User: The target is a peptidylprolyl isomerase with this sequence: MGVTVETLSPGDGVSFPRKGDTVQMHYVGTLKADGSKFDSSRDRNKPFVTQIGVGKVIRGWDEGVPQLSLGQKAILTCTPDYAYGAGGYPPVIPPNSTLCFEVELLKIN

The starting nanobody is: QLQLVESGGGLVQAGGSMRLSCAASRNYMDLEFGWHRQAPGKQRELVAKIQFDFTLIADSVKGRFTISRDNTKNTVYLQMNSLKVEDTAVYYCAAKHFLEVHIYWGQGTQVTVSS

Predicted complex (target, then binder):
Amino acid sequence: MGVTVETLSPGDGVSFPRKGDTVQMHYVGTLKADGSKFDSSRDRNKPFVTQIGVGKVIRGWDEGVPQLSLGQKAILTCTPDYAYGAGGYPPVIPPNSTLCFEVELLKIN
Amino acid sequence: QLQLVESGGGLVQAGGSMRLSCAASRNYMDLEFGWHRQAPGKQRELVAKIQFDFTLIADSVKGRFTISRDNTKNTVYLQMNSLKVEDTAVYYCAAKHFLEVHIYWGQGTQVTVSS
Repeated sequence: MGVTVETLSPGDGVSFPRKGDTVQMHYVGTLKADGSKFDSSRDRNKPFVTQIGVGKVIRGWDEGVPQLSLGQKAILTCTPDYAYGAGGYPPVIPPNSTLCFEVELLKIN
Repeated sequence: QLQLVESGGGLVQAGGSMRLSCAASRNYMDLEFGWHRQAPGKQRELVAKIQFDFTLIADSVKGRFTISRDNTKNTVYLQMNSLKVEDTAVYYCAAKHFLEVHIYWGQGTQVTVSS
């Protein structure tokens, strides 16, 4: 799978984002290769709000976030093809980077 | 709904300097910002990009252009030095959240470098 989900803290187990839902998330993003942090919504104290399942975000989020229930904390591990691929995202993400996101699903709609 | 407004363009002699500004309509500290340019009949190209403390400058302007950000003013700057006629283009400010695919574009500002 291009994204895997490892639960850190369970959610409600019943409320899952559907295609087109708006989600509010906290995340901390790290490079798997060396564990270095490249981004954090927690450092900004500002949740990330986006529409899920519609190609608005990287594929690892579009396929991984719907597997979370409300309140769940998890690690999403996204292979390069589910993130930024061979090109990376200069200058922050090197080519062919696997990304880890420690996420928390705060709100659905 | 994010609006970007470029300013600072105009006519300048070759060898001169110019600073472009891009003001964002609201505080959006989690965005990356970039400057792109498009000469007539050419493809739009990235000139410079800034995300947090990281910067990227295109090879064609390295050593001559710099990008900076003033988060207290929600403004990004492109300082252009040692301008050449080939730098003549419309310069566009762009912003996006790094996780999202949508790019917010400004309307562009013309830079004309005369010999």

How does it sit?

Model: All structures and binding changes here are computed rather than measured. Numbering runs sequentially along each chain, not by an antibody scheme.

In CDR3, L99 nestles among target Y27, F48, I58, W61 and F101. Binder H97 hydrogen-bonds to target Y27, while the backbones of binder F98, L99 and V101 bond to target Y84, I58 and K56, respectively. CDR2 lies against target D39, P91 and V92, and CDR1 meets target R44, K46 and Y89.

User: Rate N to D at position 27, H to A at 97 and V to E at 101: helps, hurts, or neutral?

Model: Hurts, by prediction. The mutant cannot be placed reliably, so its contacts are unknown. Alanine cannot reproduce histidine's hydrogen bond to target Y27, which may matter, but any of the mutations could contribute.

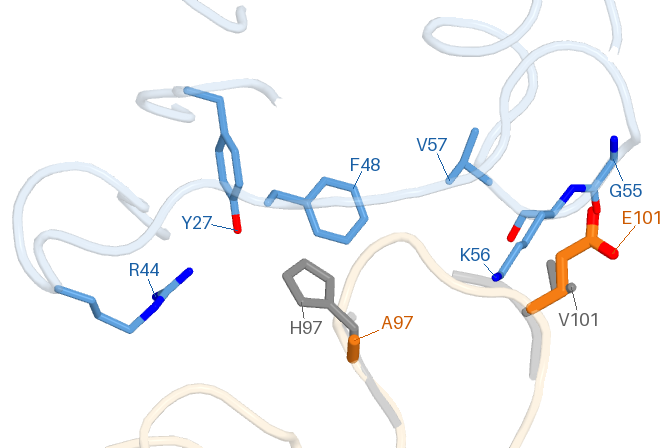
H to A at 97 and V to E at 101, overlaid on the earlier pose near target Y27, F48 and K56, with old side chains gray, new ones orange and target residues blue. Here and below, any dashes link polar atoms that lie close in one sampled model; the discussion ignores those that don't recur across predictions.

User: Say what Q to A at position 51 with F to L at 54 does to the interaction.

Model: It tightens the predicted interaction, making this the running best. Leucine keeps phenylalanine's contacts with target P91 and V92, while alanine gives up only a graze of target Y89. Smaller side chains may fit more comfortably, though the contacts don't explain the gain.

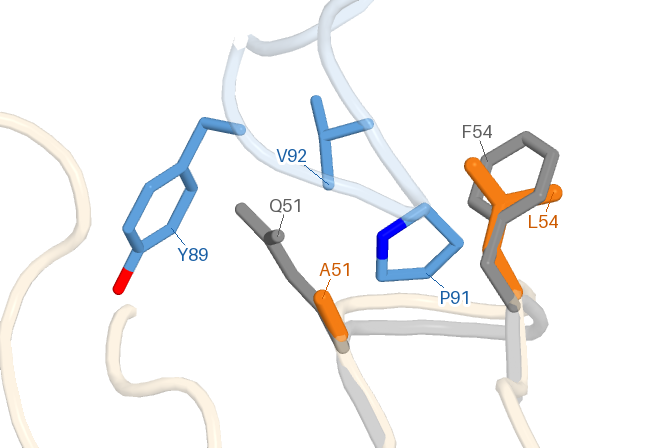
Q to A at 51 and F to L at 54, beside target Y89, P91 and V92.

User: Is the mutant with F to I at position 98 a stronger or weaker binder than the running best?

Model: Stronger, as modelled, and it carries forward. Isoleucine keeps the backbone bond to target Y84 and the packing against F38, Y89 and I93, while trading packing on Y84 for V92. Its compact, branched shape may suit this hydrophobic patch better.

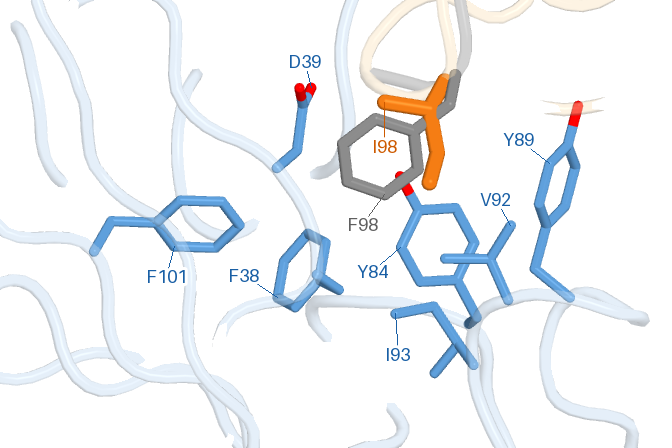
F to I at 98, among target F38, Y84, Y89, V92 and I93.

User: Rate F to Y at position 52 with L to Y at 56 as positive, negative, or null for affinity.

Model: Negative, the prediction says. Binder Y52 gains a hydrogen bond to target D39 but loses target V92, and position 56 leaves target P91. Binder K96 also loses its bond to target Y89. The new polar contact apparently cannot repay those losses.

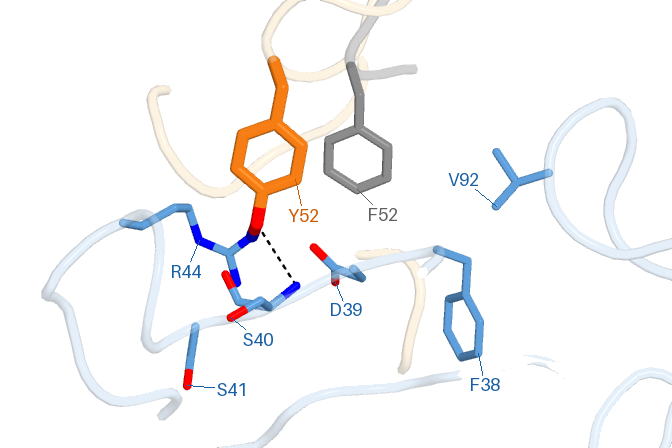
F to Y at 52, near target D39 and V92.

User: Does D to Q at position 30 weaken or strengthen the association?

Model: It is predicted to weaken it. Both side chains rest against target R44, but glutamine removes a negative charge that probably suits this basic neighborhood. The bond from binder K96 to target Y89 also disappears.

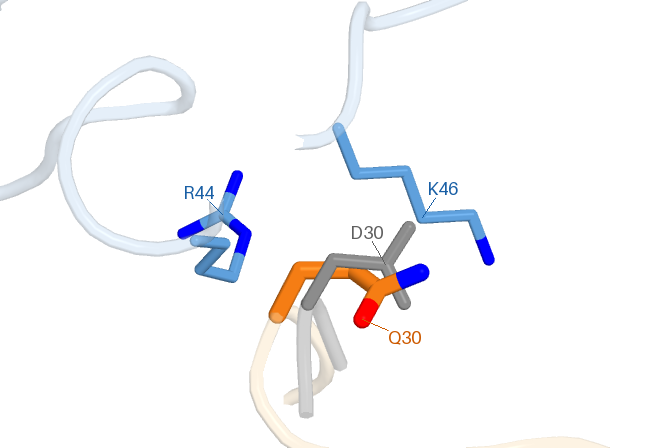
D to Q at 30, beside target R44 and K46.

User: Which direction does binding move with F to R at position 52 and L to G at 54?

Model: Downward, as computed. Arginine abandons packing on target D39 and V92 and brings a positive charge near target R44. Glycine has no side chain to cover target P91 and V92. Repulsion and lost packing are both plausible causes.

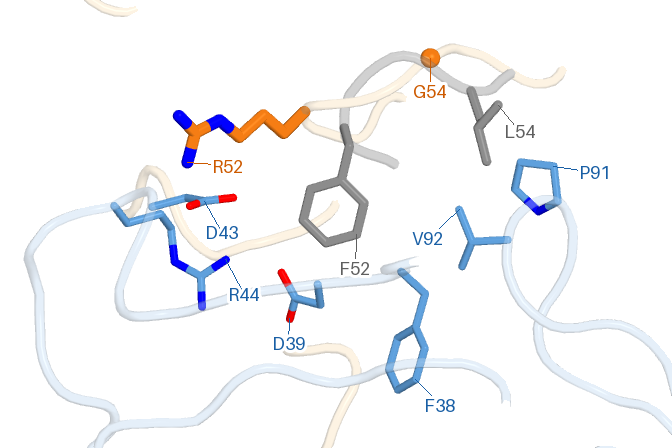
F to R at 52 and L to G at 54, near target D39, R44, P91 and V92.

User: Does E to N at position 32 with I to Y at 103 help, hurt, or make no difference?

Model: It helps predicted binding and becomes the running best. Asparagine preserves glutamate's hydrogen bond and packing with target Y89, which position 103 now brushes. Binder K49 gains packing on that ring, and binder V101 on target V57, perhaps outweighing hydrogen bonds lost by binder K96 and E100.

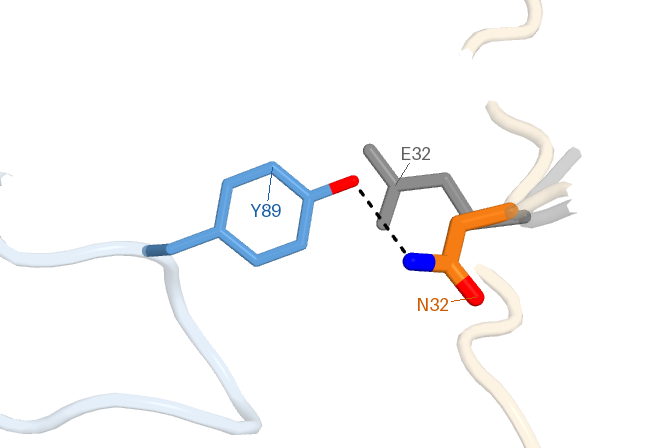
E to N at 32, beside target Y89.

User: What does I to Y at position 57 with E to A at 100 do to the interaction?

Model: Nothing notable; the modelled interaction holds, and the running best stays. Neither residue at 57 makes lasting contact, and glutamate at 100 only skims target F48, K56 and V57. Alanine still skims the latter two.

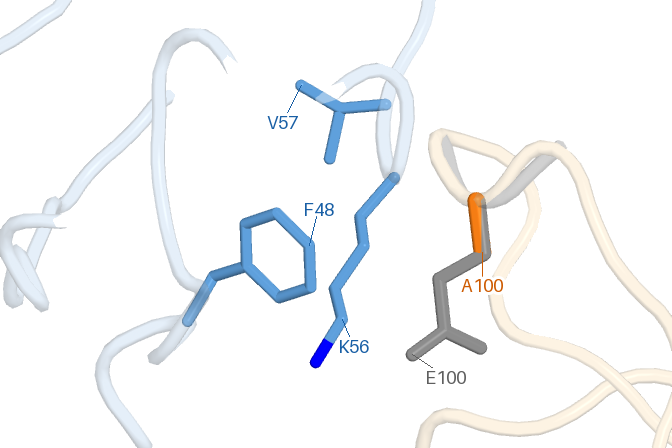
E to A at 100, near target F48, K56 and V57.

User: Is the binder stronger or weaker with F to I at position 52, L to W at 54 and L to W at 99?

Model: Far weaker, by prediction. Position 52 loses target D39 and V92, while binder W54 adds target Y89. Binder W99 loses target F48 but reaches more of the pocket, including F38 and Y84, and hydrogen-bonds to D39. Binder K49 and L56 lose packing, so the added bulk may disturb the overall fit.

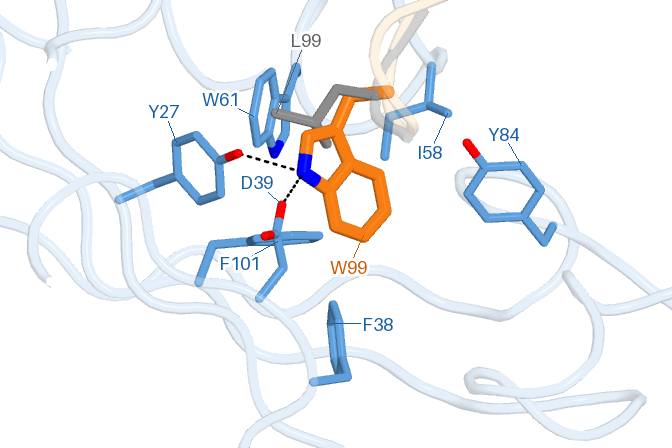
L to W at 99, among target Y27, D39, W61 and F101.

User: Are H to M at position 97 and L to M at 99 together positive, negative, or null for affinity?

Model: Strongly negative, as computed. Binder M97 keeps target F48 but loses both the hydrogen bond and packing with target Y27. Binder M99 retains its backbone bond but stops packing against target I58 and F101. Flexible methionines probably match this pocket less well, though their separate costs are unknown.

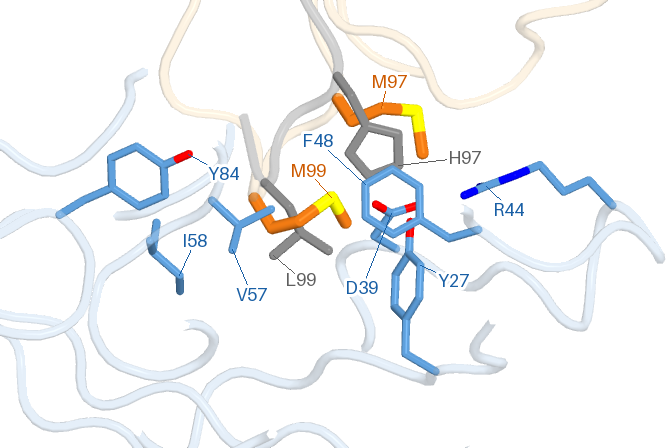
H to M at 97 and L to M at 99, near target Y27, F48 and I58.

User: Do F to T at position 52, L to S at 54 and V to T at 101 weaken or strengthen the association?

Model: They weaken the predicted association. Binder T101 adds hydrogen bonds to the backbone of target G55 and K56. However, binder T52 loses steady contact, and S54 keeps only target P91. Uncovering hydrophobic target V92 may cost more than the new bonds return.

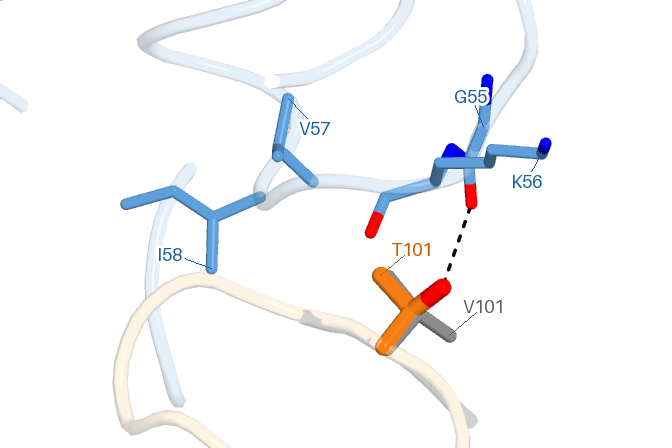
V to T at 101, beside target G55, K56 and V57.

User: Which way does binding move with D to Q at position 30, I to Y at 98 and Y to T at 103?

Model: Sharply downward, in the prediction. Binder Q30 gains a hydrogen bond to target R44, but binder positions 32, 49, 98 and 103 all lose interactions with target Y89. Glutamine at 30 is already unfavorable alone, and the looser hold on that ring may compound it.

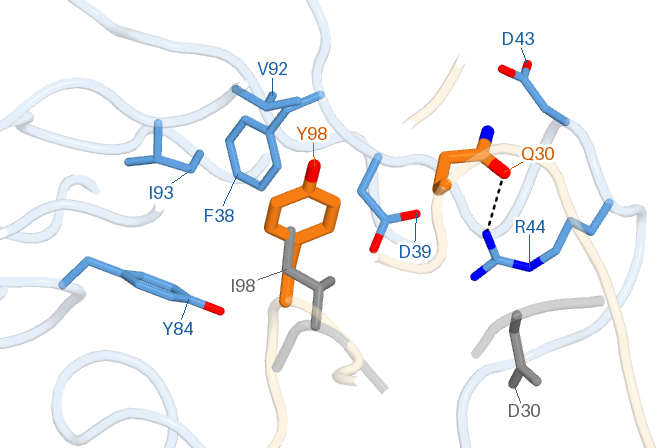
I to Y at 98 and D to Q at 30, near target F38, D39, R44 and Y84.

User: Rate N to M at position 32 with V to Q at 101: helps, hurts, or neutral?

Model: Hurts, as modelled. Glutamine preserves valine's contacts with target K56 and V57. Methionine still touches target Y89 but loses the hydrogen bond, and binder K49 and I98 slip off that ring, suggesting the cost lies there.

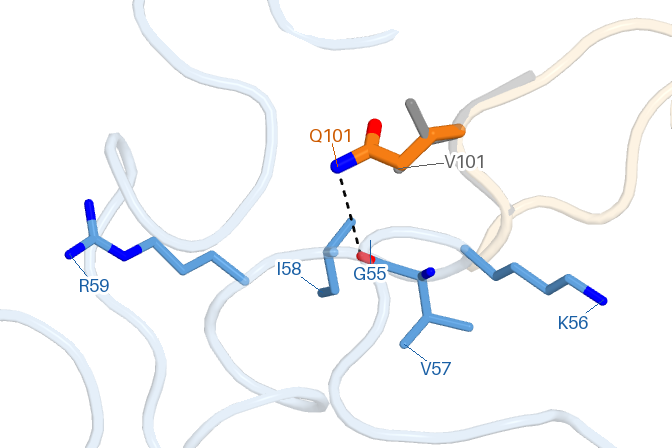
V to Q at 101, beside target K56 and V57.

User: Say what N to Y at position 27, M to Q at 29 and A to V at 51 do to the interaction.

Model: The predicted interaction stays about level, so none is kept. Positions 27 and 29 still only graze target K46 and R44. Valine packs against target Y89, P91 and V92, but binder L54 and I98 lose target V92 and binder N32 loses its hydrogen bond, possibly cancelling the benefit.

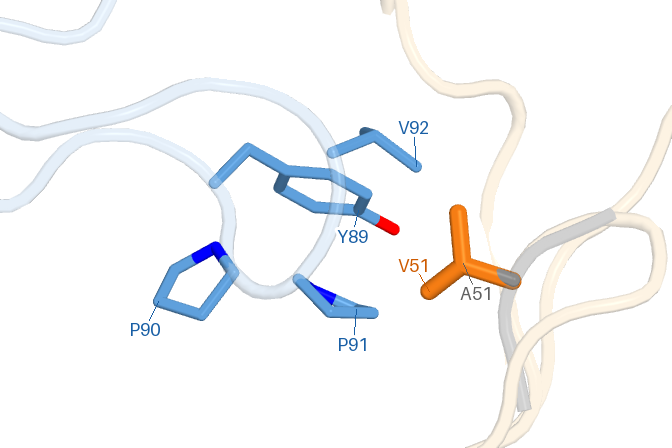
A to V at 51, near target Y89, P91 and V92.

User: Is the mutant with D to W at position 30, L to W at 56 and Y to L at 103 stronger or weaker?

Model: Much weaker, by prediction. Binder W30 lies against target R44 and K46 without a complementary charge, and binder W56 keeps target P91 but loses P90. Target Y89 loses interactions with binder positions 32, 49 and 103. Any of these changes could contribute.

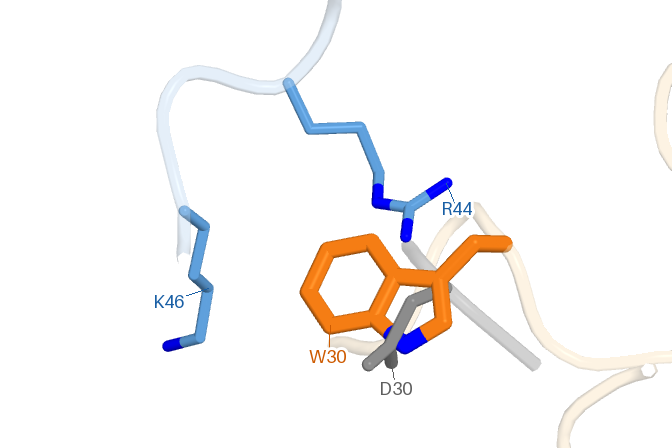
D to W at 30, beside target R44 and K46.

User: Rate Y to I at position 28, M to D at 29 and E to A at 100 as positive, negative, or null for affinity.

Model: Positive, as computed, giving a new running best. The contacts hardly change and don't explain it: position 28 has no lasting contact, 29 grazes target R44, and 100 still skims target K56 and V57. Aspartate might attract the nearby arginine, but no mutant isolates it.

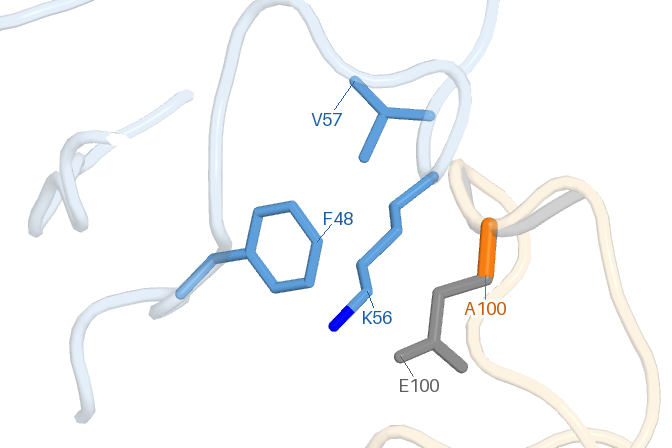
E to A at 100, beside target F48, K56 and V57.

User: Which design is best overall?

Model: That last mutant, predicted to bind far better than the start: QLQLVESGGGLVQAGGSMRLSCAASRNIDDLNFGWHRQAPGKQRELVAKIAFDLTLIADSVKGRFTISRDNTKNTVYLQMNSLKVEDTAVYYCAAKHILAVHYYWGQGTQVTVSS

Its mutations leave I28, D29, N32, A51, L54, I98, A100 and Y103.

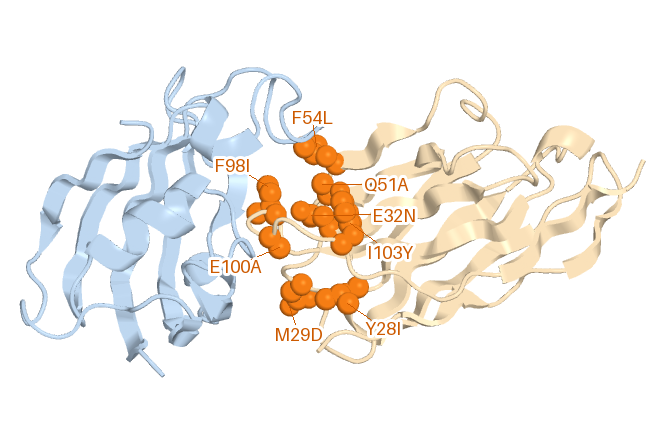
The final complex, with the target pale blue, the binder pale orange and side chains that differ from the start as orange spheres.

User: What does this target want from a binder?

Model: The predictions favor a closely fitted CDR3: leucine at 99 in the aromatic pocket, histidine at 97 bonding to target Y27, and isoleucine rather than an aromatic ring at 98. Backbone hydrogen bonds from 98, 99 and 101 hold the loop in place.

Around that core, they favor aspartate at 30 near target R44, a hydrogen-bonding side chain at 32 for target Y89, phenylalanine at 52 against target D39 and V92, and leucine at 54 over target P91 and V92.

They disfavor removing the charge at 30. They also disfavor combinations that put tryptophan or methionine at 99, make 52 polar or positive, or shrink 54 to glycine or serine. Extra hydrogen bonds or bulk seem a poor trade when existing packing is lost.